Mutations in an antibody Fv directed at VapB2

The binder covered two helices and their connecting loop on the antitoxin VapB2 from Mycobacterium tuberculosis, a surface that mixes alanines and leucines with several arginines.

Target sequence: MSDVLIRDIPDDVLASLDAIAARLGLSRTEYIRRRLAQDAQTARVTVTAADLRRLRGAVAGLGDPELMRQAWR

Starting Fv sequences: VH: QVQLVQSGAEVKKPGASVKVSCKASGYTFTDSLMHWVRQAPGQGLEWIGYILIKYGYTYYNQKFKNRVTMTRDTSTSTAYMELSRLRSEDTAVYYCARQKIPTGDTPTMDVIWGQGTTLTVSS VL: DIQMTQSPSSLSASVGDRVTITCKASQSLYLLDLNFLNWYQQKPGKAPKLLIYAASNLQSGVPSRFSGSGSGTDFTLTISPVQAEDFATYYCQQTVDVPITFGAGTKLELK

This is the structural model for those sequences.
């Protein structure tokens, strides 16, 4: 479990986040923690088989063996 | 005891304004989100907006954005909602509802409602 | 705006019955591993009273005969067994997005 300090957040942004968290029944900290976890999870889920097939097709069309090896390292 | 006491019933003509008060007691007024909700006779509930008491930050339902103003006075623990350019369809009971800002790790919902303020808008 | 559709608009029941009320949202209410759907009870001339929050969490002081279920867009309030004090109007509410919106209500009447 790690802590992160973020400085220089505009007051109106922070107030908006506090209002959103409150209406959801979450503390500021819990709202931010859940948003970070969801963002990290969403990044993992958005890579699909179709995305990987498109990447493989694009690299294969170039005909450069070194580029292919780097793309799949 | 947590309590919200609203101002008394109002009768207004079309085009006028109304300002409803909601006096809070029994909790830390600044640690709350205050909602305003109305209910026309025989109808359901309609959310008007909220004010984050500590900062005075407001968000209004777009339907009311140009006619509603929400304010508060922390020295008297009182929230206000003013609705201008009244129409007959603004006839409703107007509620304030305090939502406590959570401080813990789990989702919670702590909402207390005022008794309602009846507004009648008629010619 | 997220539209909330309740059904039925009214129903009749006897004390001791099991009653279900449904609520459908025009968009998913699932966010941050939670479903932000609340249930309110309202009696004539009274302010609404929160029964259930986050789809299934029973508010403090609310009898366990009330329960909530569902996820995403489809939600159910169950009252079992119905008691005399339960004849009222019930509203679902979403808080996922602003404007906060309510269902049109379901009136539970004594048969």
């Amino acid at each position: 479990m790690s802590d992160v300090l973020i400085r220089d957040i505009p007051d109106d942004v922070l107030a908006s986040l506090d209002a959103i968290a409150a209406r959801l029944g979450l503390s500021r900290t819990e709202y931010i923690r859940r948003r970070l976890a969801q963002d990290a999870q969403t990044a993992r889920v958005t890579v699909t088989a179709a995305d990987l097939r498109r990447l493989r097709g694009a690299v294969a069309g170039l005909g450069d063996p070194e580029l292919m090896r780097q793309a799949w390292r | 005891q947590v309590q919200l006491v609203q101002s008394g019933a109002e009768v207004k003509k079309p085009g006028a304004s109304v300002k409803v008060s909601c006096k809070a007691s029994g909790y830390t007024f600044t640690d709350s989100l205050m909602h305003w909700v109305r209910q026309a006779p025989g109808q359901g509930l309609e959310w008007i907006g909220y004010i984050l008491i500590k900062y005075g930050y407001t968000y209004y339902n777009q339907k009311f954005k140009n006619r509603v103003t929400m304010t508060r006075d922390t020295s008297t623990s009182t929230a206000y909602m003013e609705l201008s350019r009244l129409r007959s369809e603004d006839t409703a009971v107007y509620y304030c509802a305090r939502q406590k800002i959570p401080t813990g790790d789990t989702p919670t919902m702590d909402v207390i409602w005022g008794q309602g303020t009846t507004l009648t808008v008629s010619s | 705006d997220i539209q909330m559709t309740q059904s039925p608009s009214s129903l009749s029941a006897s004390v001791g019955d099991r009653v279900t009320i449904t609520c459908k949202a025009s968009q998913s209410l699932y966010l941050l591993d939670l479903n932000f759907l609340n249930w309110y009870q309202q009696k004539p001339g009274k302010a609404p009273k929160l029964l259930i929050y986050a789809a299934s969490n029973l508010q403090s002081g609310v009898p366990s005969r009330f329960s909530g279920s569902g996820s995403g867009t489809d939600f159910t309030l169950t009252i079992s067994p119905v008691q005399a004090e339960d004849f009222a109007t019930y509203y679902c509410q979403q808080t996922v997005d602003v404007p906060i919106t309510f269902g049109a209500g379901t009136k539970l009447e004594l048969k």

Binder residues are marked HC (heavy chain) or LC (light chain), and unmarked residues belong to the target. Numbering is sequential along each chain and follows no antibody scheme. All structures were predicted by computation, and the outcomes were calculated from their interfaces rather than measured. Each trial was made on, and compared with, the best design so far, called the reference.

Trial 1. Asparagine was put in place of LC Thr95, a CDR-L3 residue whose backbone hydrogen-bonded to Arg23. Taken alone, this mutation was predicted to tighten binding, and the variant became the reference. LC Asn95 kept that bond and added one from its side chain to the backbone of Arg23, which probably anchored the end of the helix more firmly. HC contacts shifted too, including new hydrogen bonds from HC Tyr55 to Asp18 and from HC Gln99 to the Arg23 backbone.

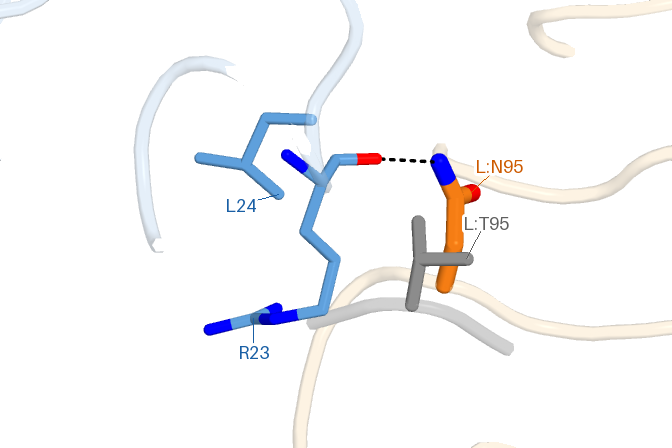
Asparagine (orange) in place of LC Thr95 (gray), with target Arg23 and Leu24 (blue). Only one of the repeated predictions is pictured each time, with dashes for its possible hydrogen bonds; the text counts only contacts that most of the models share.

Trial 2. Isoleucine was tried in place of HC Val111, which lay in CDR-H3 without lasting contact with the target. The mutation was computed to be most likely neutral for binding and was not kept. Isoleucine did not engage the target either, so its extra carbon presumably had little to contribute.

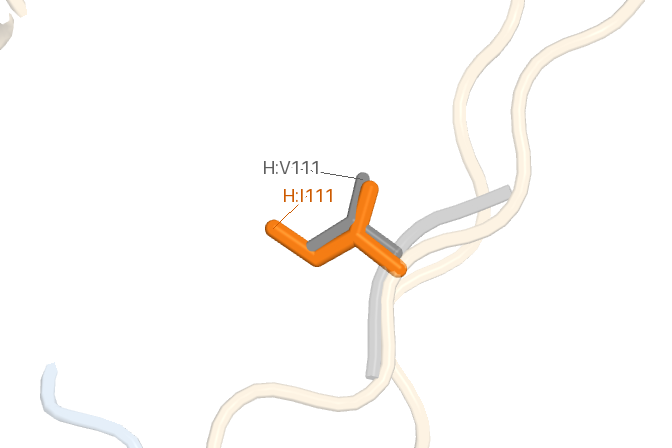
Isoleucine in place of HC Val111, with no target residue near enough to be drawn.

Trial 3. Phenylalanine went in place of HC Leu52, a CDR-H2 residue resting against Asp18 and Ala19. Introducing it produced no appreciable shift in predicted binding, and the reference stood. The ring met the same two residues, suggesting that either hydrophobic side chain could cover this patch, although some neighbouring contacts with Ser16 and Arg23 were lost.

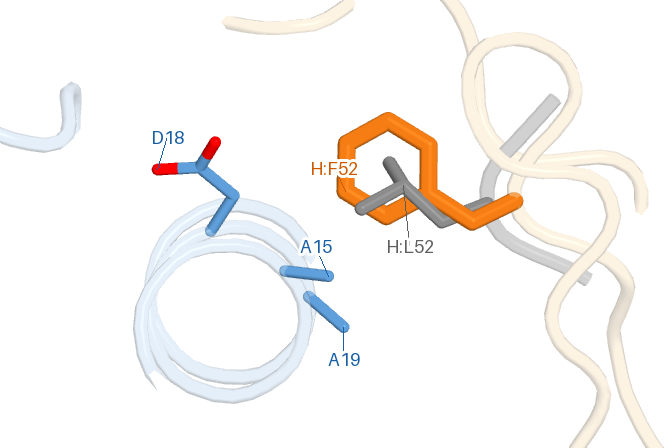
Phenylalanine in place of HC Leu52, with target Ala15, Asp18 and Ala19.

Trial 4. CDR-L1 received valine in place of LC Leu32 and leucine in place of LC Phe36. LC Leu32 had lain against Tyr31, Arg34, Arg35 and Gln38, and LC Phe36 against Leu24. This form of the binder was modelled to grip the target far less tightly and was dropped. LC Val32 no longer packed against Gln38, though its backbone hydrogen-bonded to it, and LC Leu36 still reached Leu24. Nearby, LC Leu34 traded Arg34 for Leu26. The smaller side chains may have filled the surface less well, but neither mutation was tested separately.

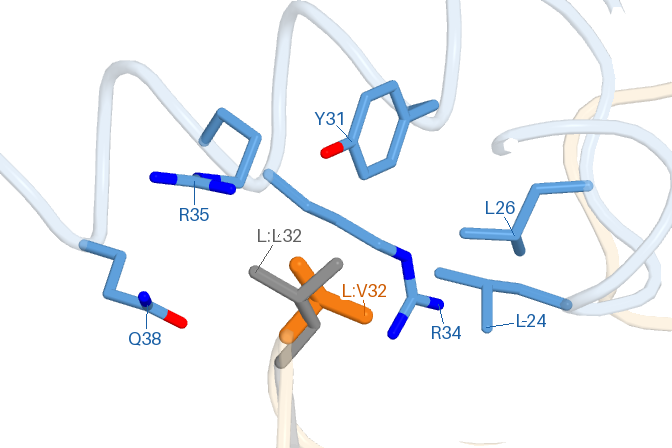
Valine in place of LC Leu32, with target residues including Tyr31, Arg34, Arg35 and Gln38.

Trial 5. Asparagine was put in place of HC Leu52, which touched Asp18 and Ala19. On its own, this mutation was predicted to weaken binding greatly, and leucine was retained. Asparagine found no stable partner, while HC Leu33 and HC Tyr50 lost their packing against Arg23, and HC Tyr55 against Ala15. Since phenylalanine had been tolerated, the position appeared to need a nonpolar surface more than one exact shape.

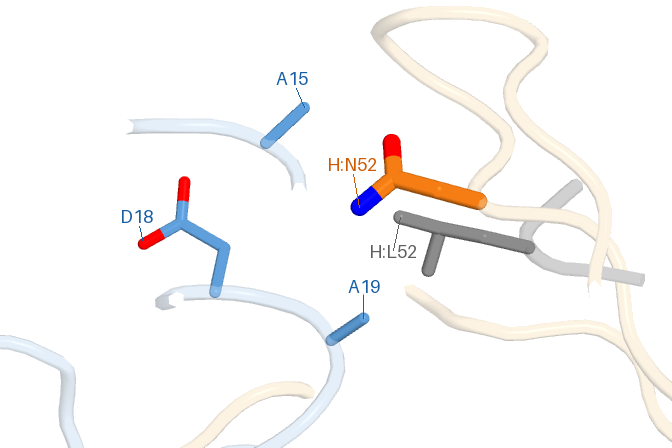
Asparagine in place of HC Leu52, with target Ala15, Asp18 and Ala19.

Trial 6. Tyrosine was tried in place of LC Phe36, whose ring leaned on Leu24. Relative to the reference, the mutation was expected to be neutral for binding, and it was not adopted. The contacts were unchanged, so the shared ring probably did the packing, with little role for the hydroxyl.

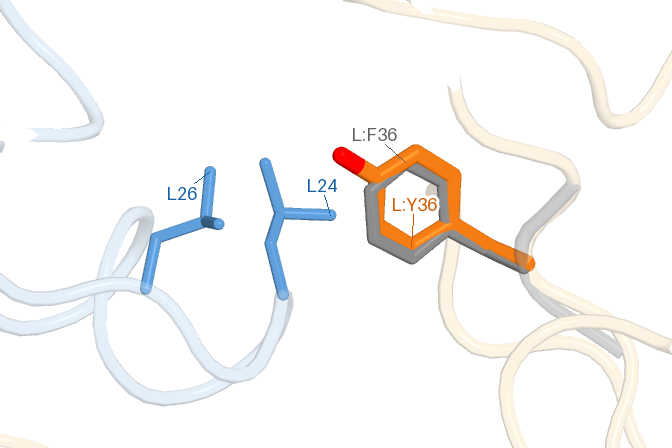
Tyrosine in place of LC Phe36, with target Leu24 and Leu26.

Trial 7. CDR-H3 received tyrosine in place of HC Asp105 and asparagine in place of HC Thr108. The aspartate had formed a salt bridge with Arg33 while sitting near the like charge of Glu30, and the threonine had shared a backbone hydrogen bond with Gly25. Introducing both left computed binding about level, and neither was kept. HC Tyr105 lay against Arg33, and HC Asn108 preserved the backbone bond. Relief of the repulsion may have offset the loss of the salt bridge.

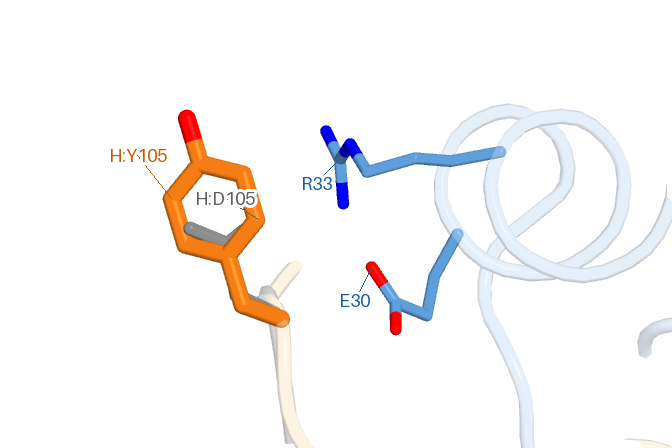
Tyrosine in place of HC Asp105, with target Glu30 and Arg33.

Trial 8. Leucine went in place of HC Tyr50, a CDR-H2 residue spanning Ala19 and Arg23. The leucine form was predicted to hold the target less tightly and was set aside. It made no persistent contact, HC Leu33 parted from Arg23, and HC Leu52 and HC Tyr55 lost interactions with Asp18. New contacts elsewhere apparently did not make up for the reach of the aromatic ring.

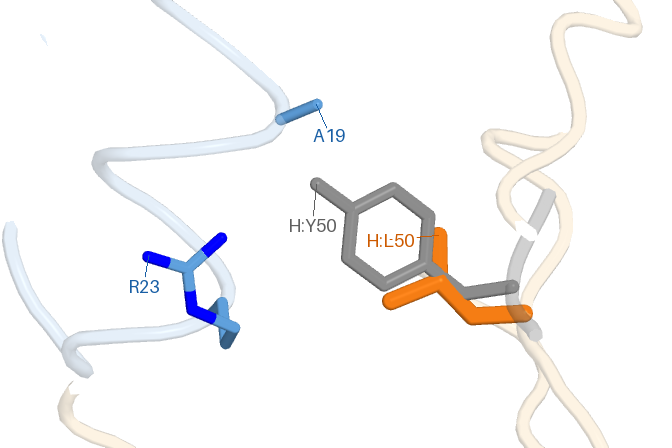
Leucine in place of HC Tyr50, with target Ala19 and Arg23.

Trial 9. Tyrosine was put in place of HC Met109, a CDR-H3 residue that only grazed Arg23 and Gly25. With this mutation alone, the variant was expected to bind less tightly than the reference, which was retained. Tyrosine merely brushed Arg23, HC Asp105 lost its interactions with Glu30 and Arg33, and HC Tyr55 left Ala15. The rigid ring may have displaced the loop, though its own contacts did not explain the decline.

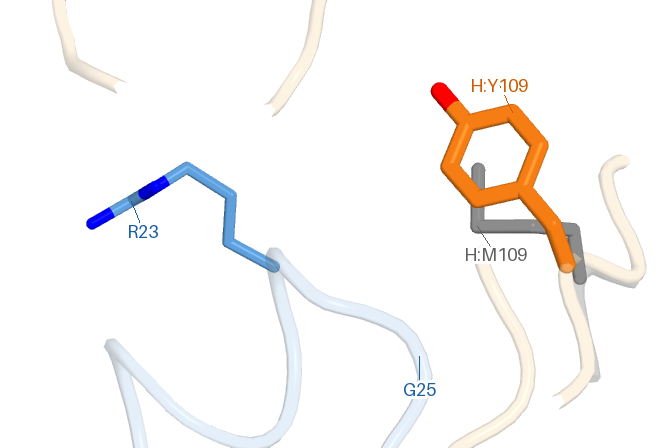
Tyrosine in place of HC Met109, with target Arg23 and Gly25.

Trial 10. Glutamate was tried in place of LC Val98, which sat against Arg23 from CDR-L3. The mutation was computed to be slightly beneficial for binding and was carried forward. LC Glu98 kept the packing and added a salt bridge with Arg23, the likely source of the small gain.

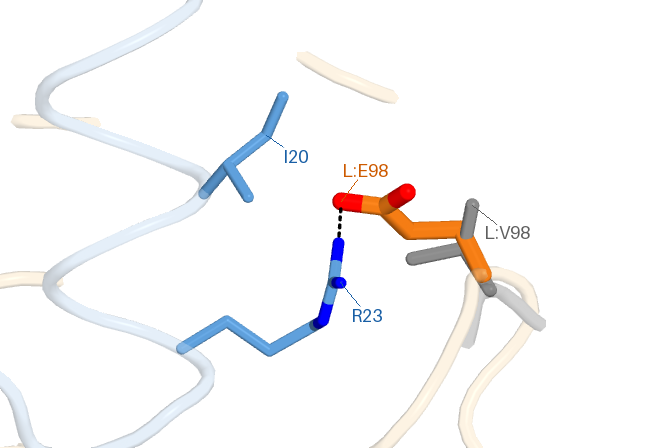
Glutamate in place of LC Val98, with target Ile20 and Arg23.

Trial 11. Proline went in place of HC Asp105, and phenylalanine in place of LC Leu31 in CDR-L1. The aspartate had paired with Arg33 close to Glu30, while the leucine had only skimmed Leu24, Arg35 and Gln38. Introducing the pair improved predicted binding, and this design became the reference. LC Phe31 settled against Leu24 and Arg35, and HC Pro105 made only glancing contact with Glu30. Fuller packing, removal of the repulsion or a stiffer CDR-H3 could each have helped, but the effects were not separated.

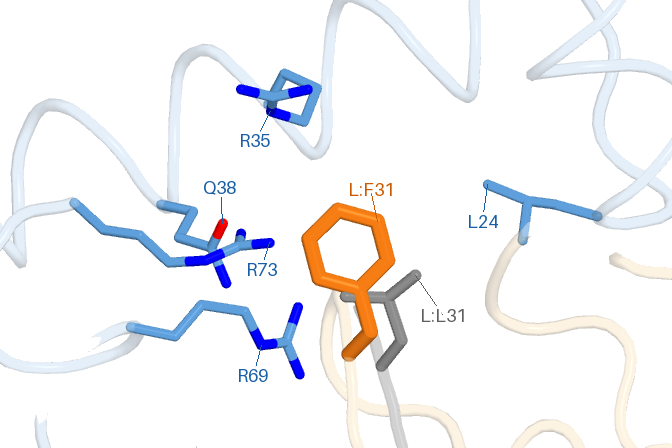
Phenylalanine in place of LC Leu31, with target residues including Leu24, Arg35 and Gln38.

Trial 12. Tryptophan was put in place of LC Asp97, a CDR-L3 residue at the fringe of Arg23. The tryptophan form was modelled to grip the target about as tightly as the reference and was not kept. Despite its size, the ring also scarcely met Arg23, suggesting that this side chain lay largely outside the interface.

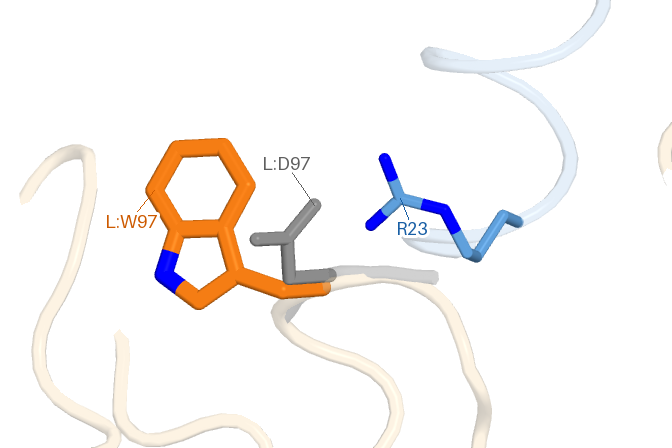
Tryptophan in place of LC Asp97, with target Arg23.

Trial 13. Alanine went in place of HC Gln99 in CDR-H3, and asparagine in place of LC Phe31. The glutamine had hydrogen-bonded to the backbone of Ala22 and Arg23, and the phenylalanine had covered Leu24 and Arg35. Taken together, the mutations were predicted to leave binding about as tight, and the reference stood. HC Ala99 made no regular contact, while LC Asn31 hydrogen-bonded to Gln38, against which LC Leu32 no longer packed. The new bond may have compensated in part, but the contacts did not fully explain the tolerance.

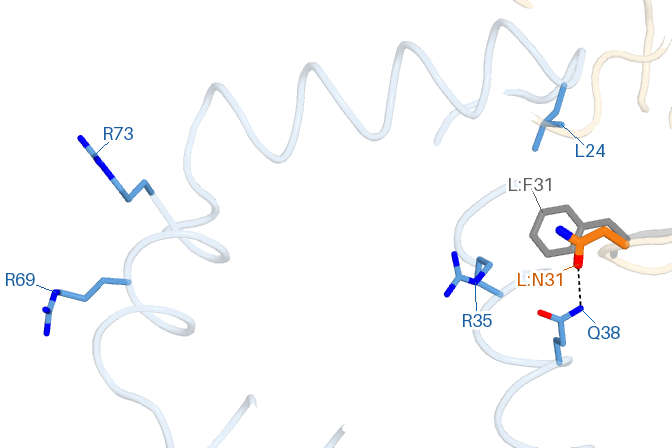
Asparagine in place of LC Phe31, with target residues including Leu24, Arg35 and Gln38.

Trial 14. Phenylalanine was tried in place of HC Tyr57, a CDR-H2 residue that lay along Ala15, Ser16 and Ala19 and hydrogen-bonded to Ser16. The mutation was expected to be neutral for binding and was not adopted. The ring kept its packing without the hydrogen bond, implying that the hydroxyl added little.

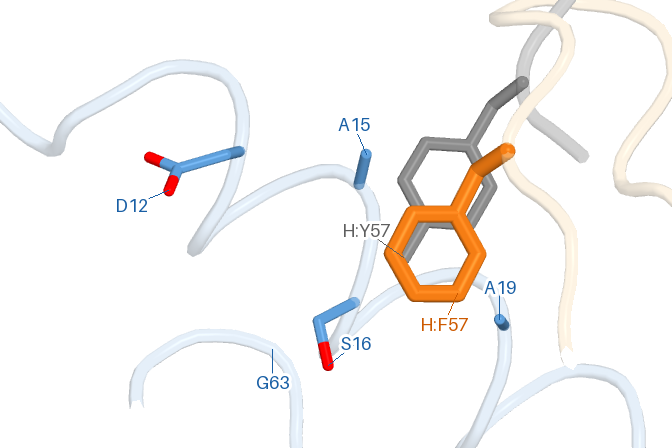
Phenylalanine in place of HC Tyr57, with target residues including Ala15, Ser16 and Ala19.

The best design overall came from trial 11 and carried LC Phe31, LC Asn95, LC Glu98 and HC Pro105. It was predicted to bind far better than the starting Fv, and its interface was modelled with confidence.

Final Fv sequences: VH: QVQLVQSGAEVKKPGASVKVSCKASGYTFTDSLMHWVRQAPGQGLEWIGYILIKYGYTYYNQKFKNRVTMTRDTSTSTAYMELSRLRSEDTAVYYCARQKIPTGPTPTMDVIWGQGTTLTVSS VL: DIQMTQSPSSLSASVGDRVTITCKASQSLYFLDLNFLNWYQQKPGKAPKLLIYAASNLQSGVPSRFSGSGSGTDFTLTISPVQAEDFATYYCQQNVDEPITFGAGTKLELK

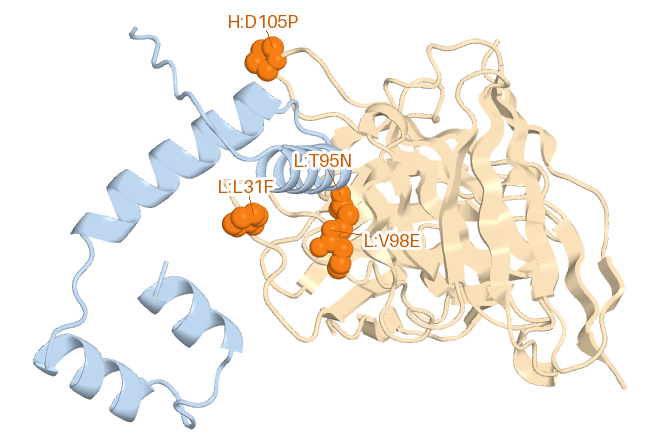
The final complex, with the target in pale blue, the binder in pale orange and side chains that differ from the start as orange spheres.

Against this target, the predictions favored surrounding Arg23, with asparagine at LC 95 bonding to its backbone, tyrosine at HC 50 lying against it and, for a slight gain, glutamate at LC 98 pairing with its charge. Along Ala15 to Ala19, they favored a sizeable hydrophobic residue at HC 52 and accepted either phenylalanine or tyrosine at HC 57. Over Leu24 and the helix bearing Tyr31 to Gln38, they favored keeping leucine at LC 32 and an aromatic ring at LC 36. Phenylalanine at LC 31 and proline at HC 105 were favored as a pair, whereas added bulk at HC 111 or LC 97 brought no benefit. They disfavored a small polar residue at HC 52, leucine at HC 50, tyrosine at HC 109, and shrinking LC 32 and LC 36 together.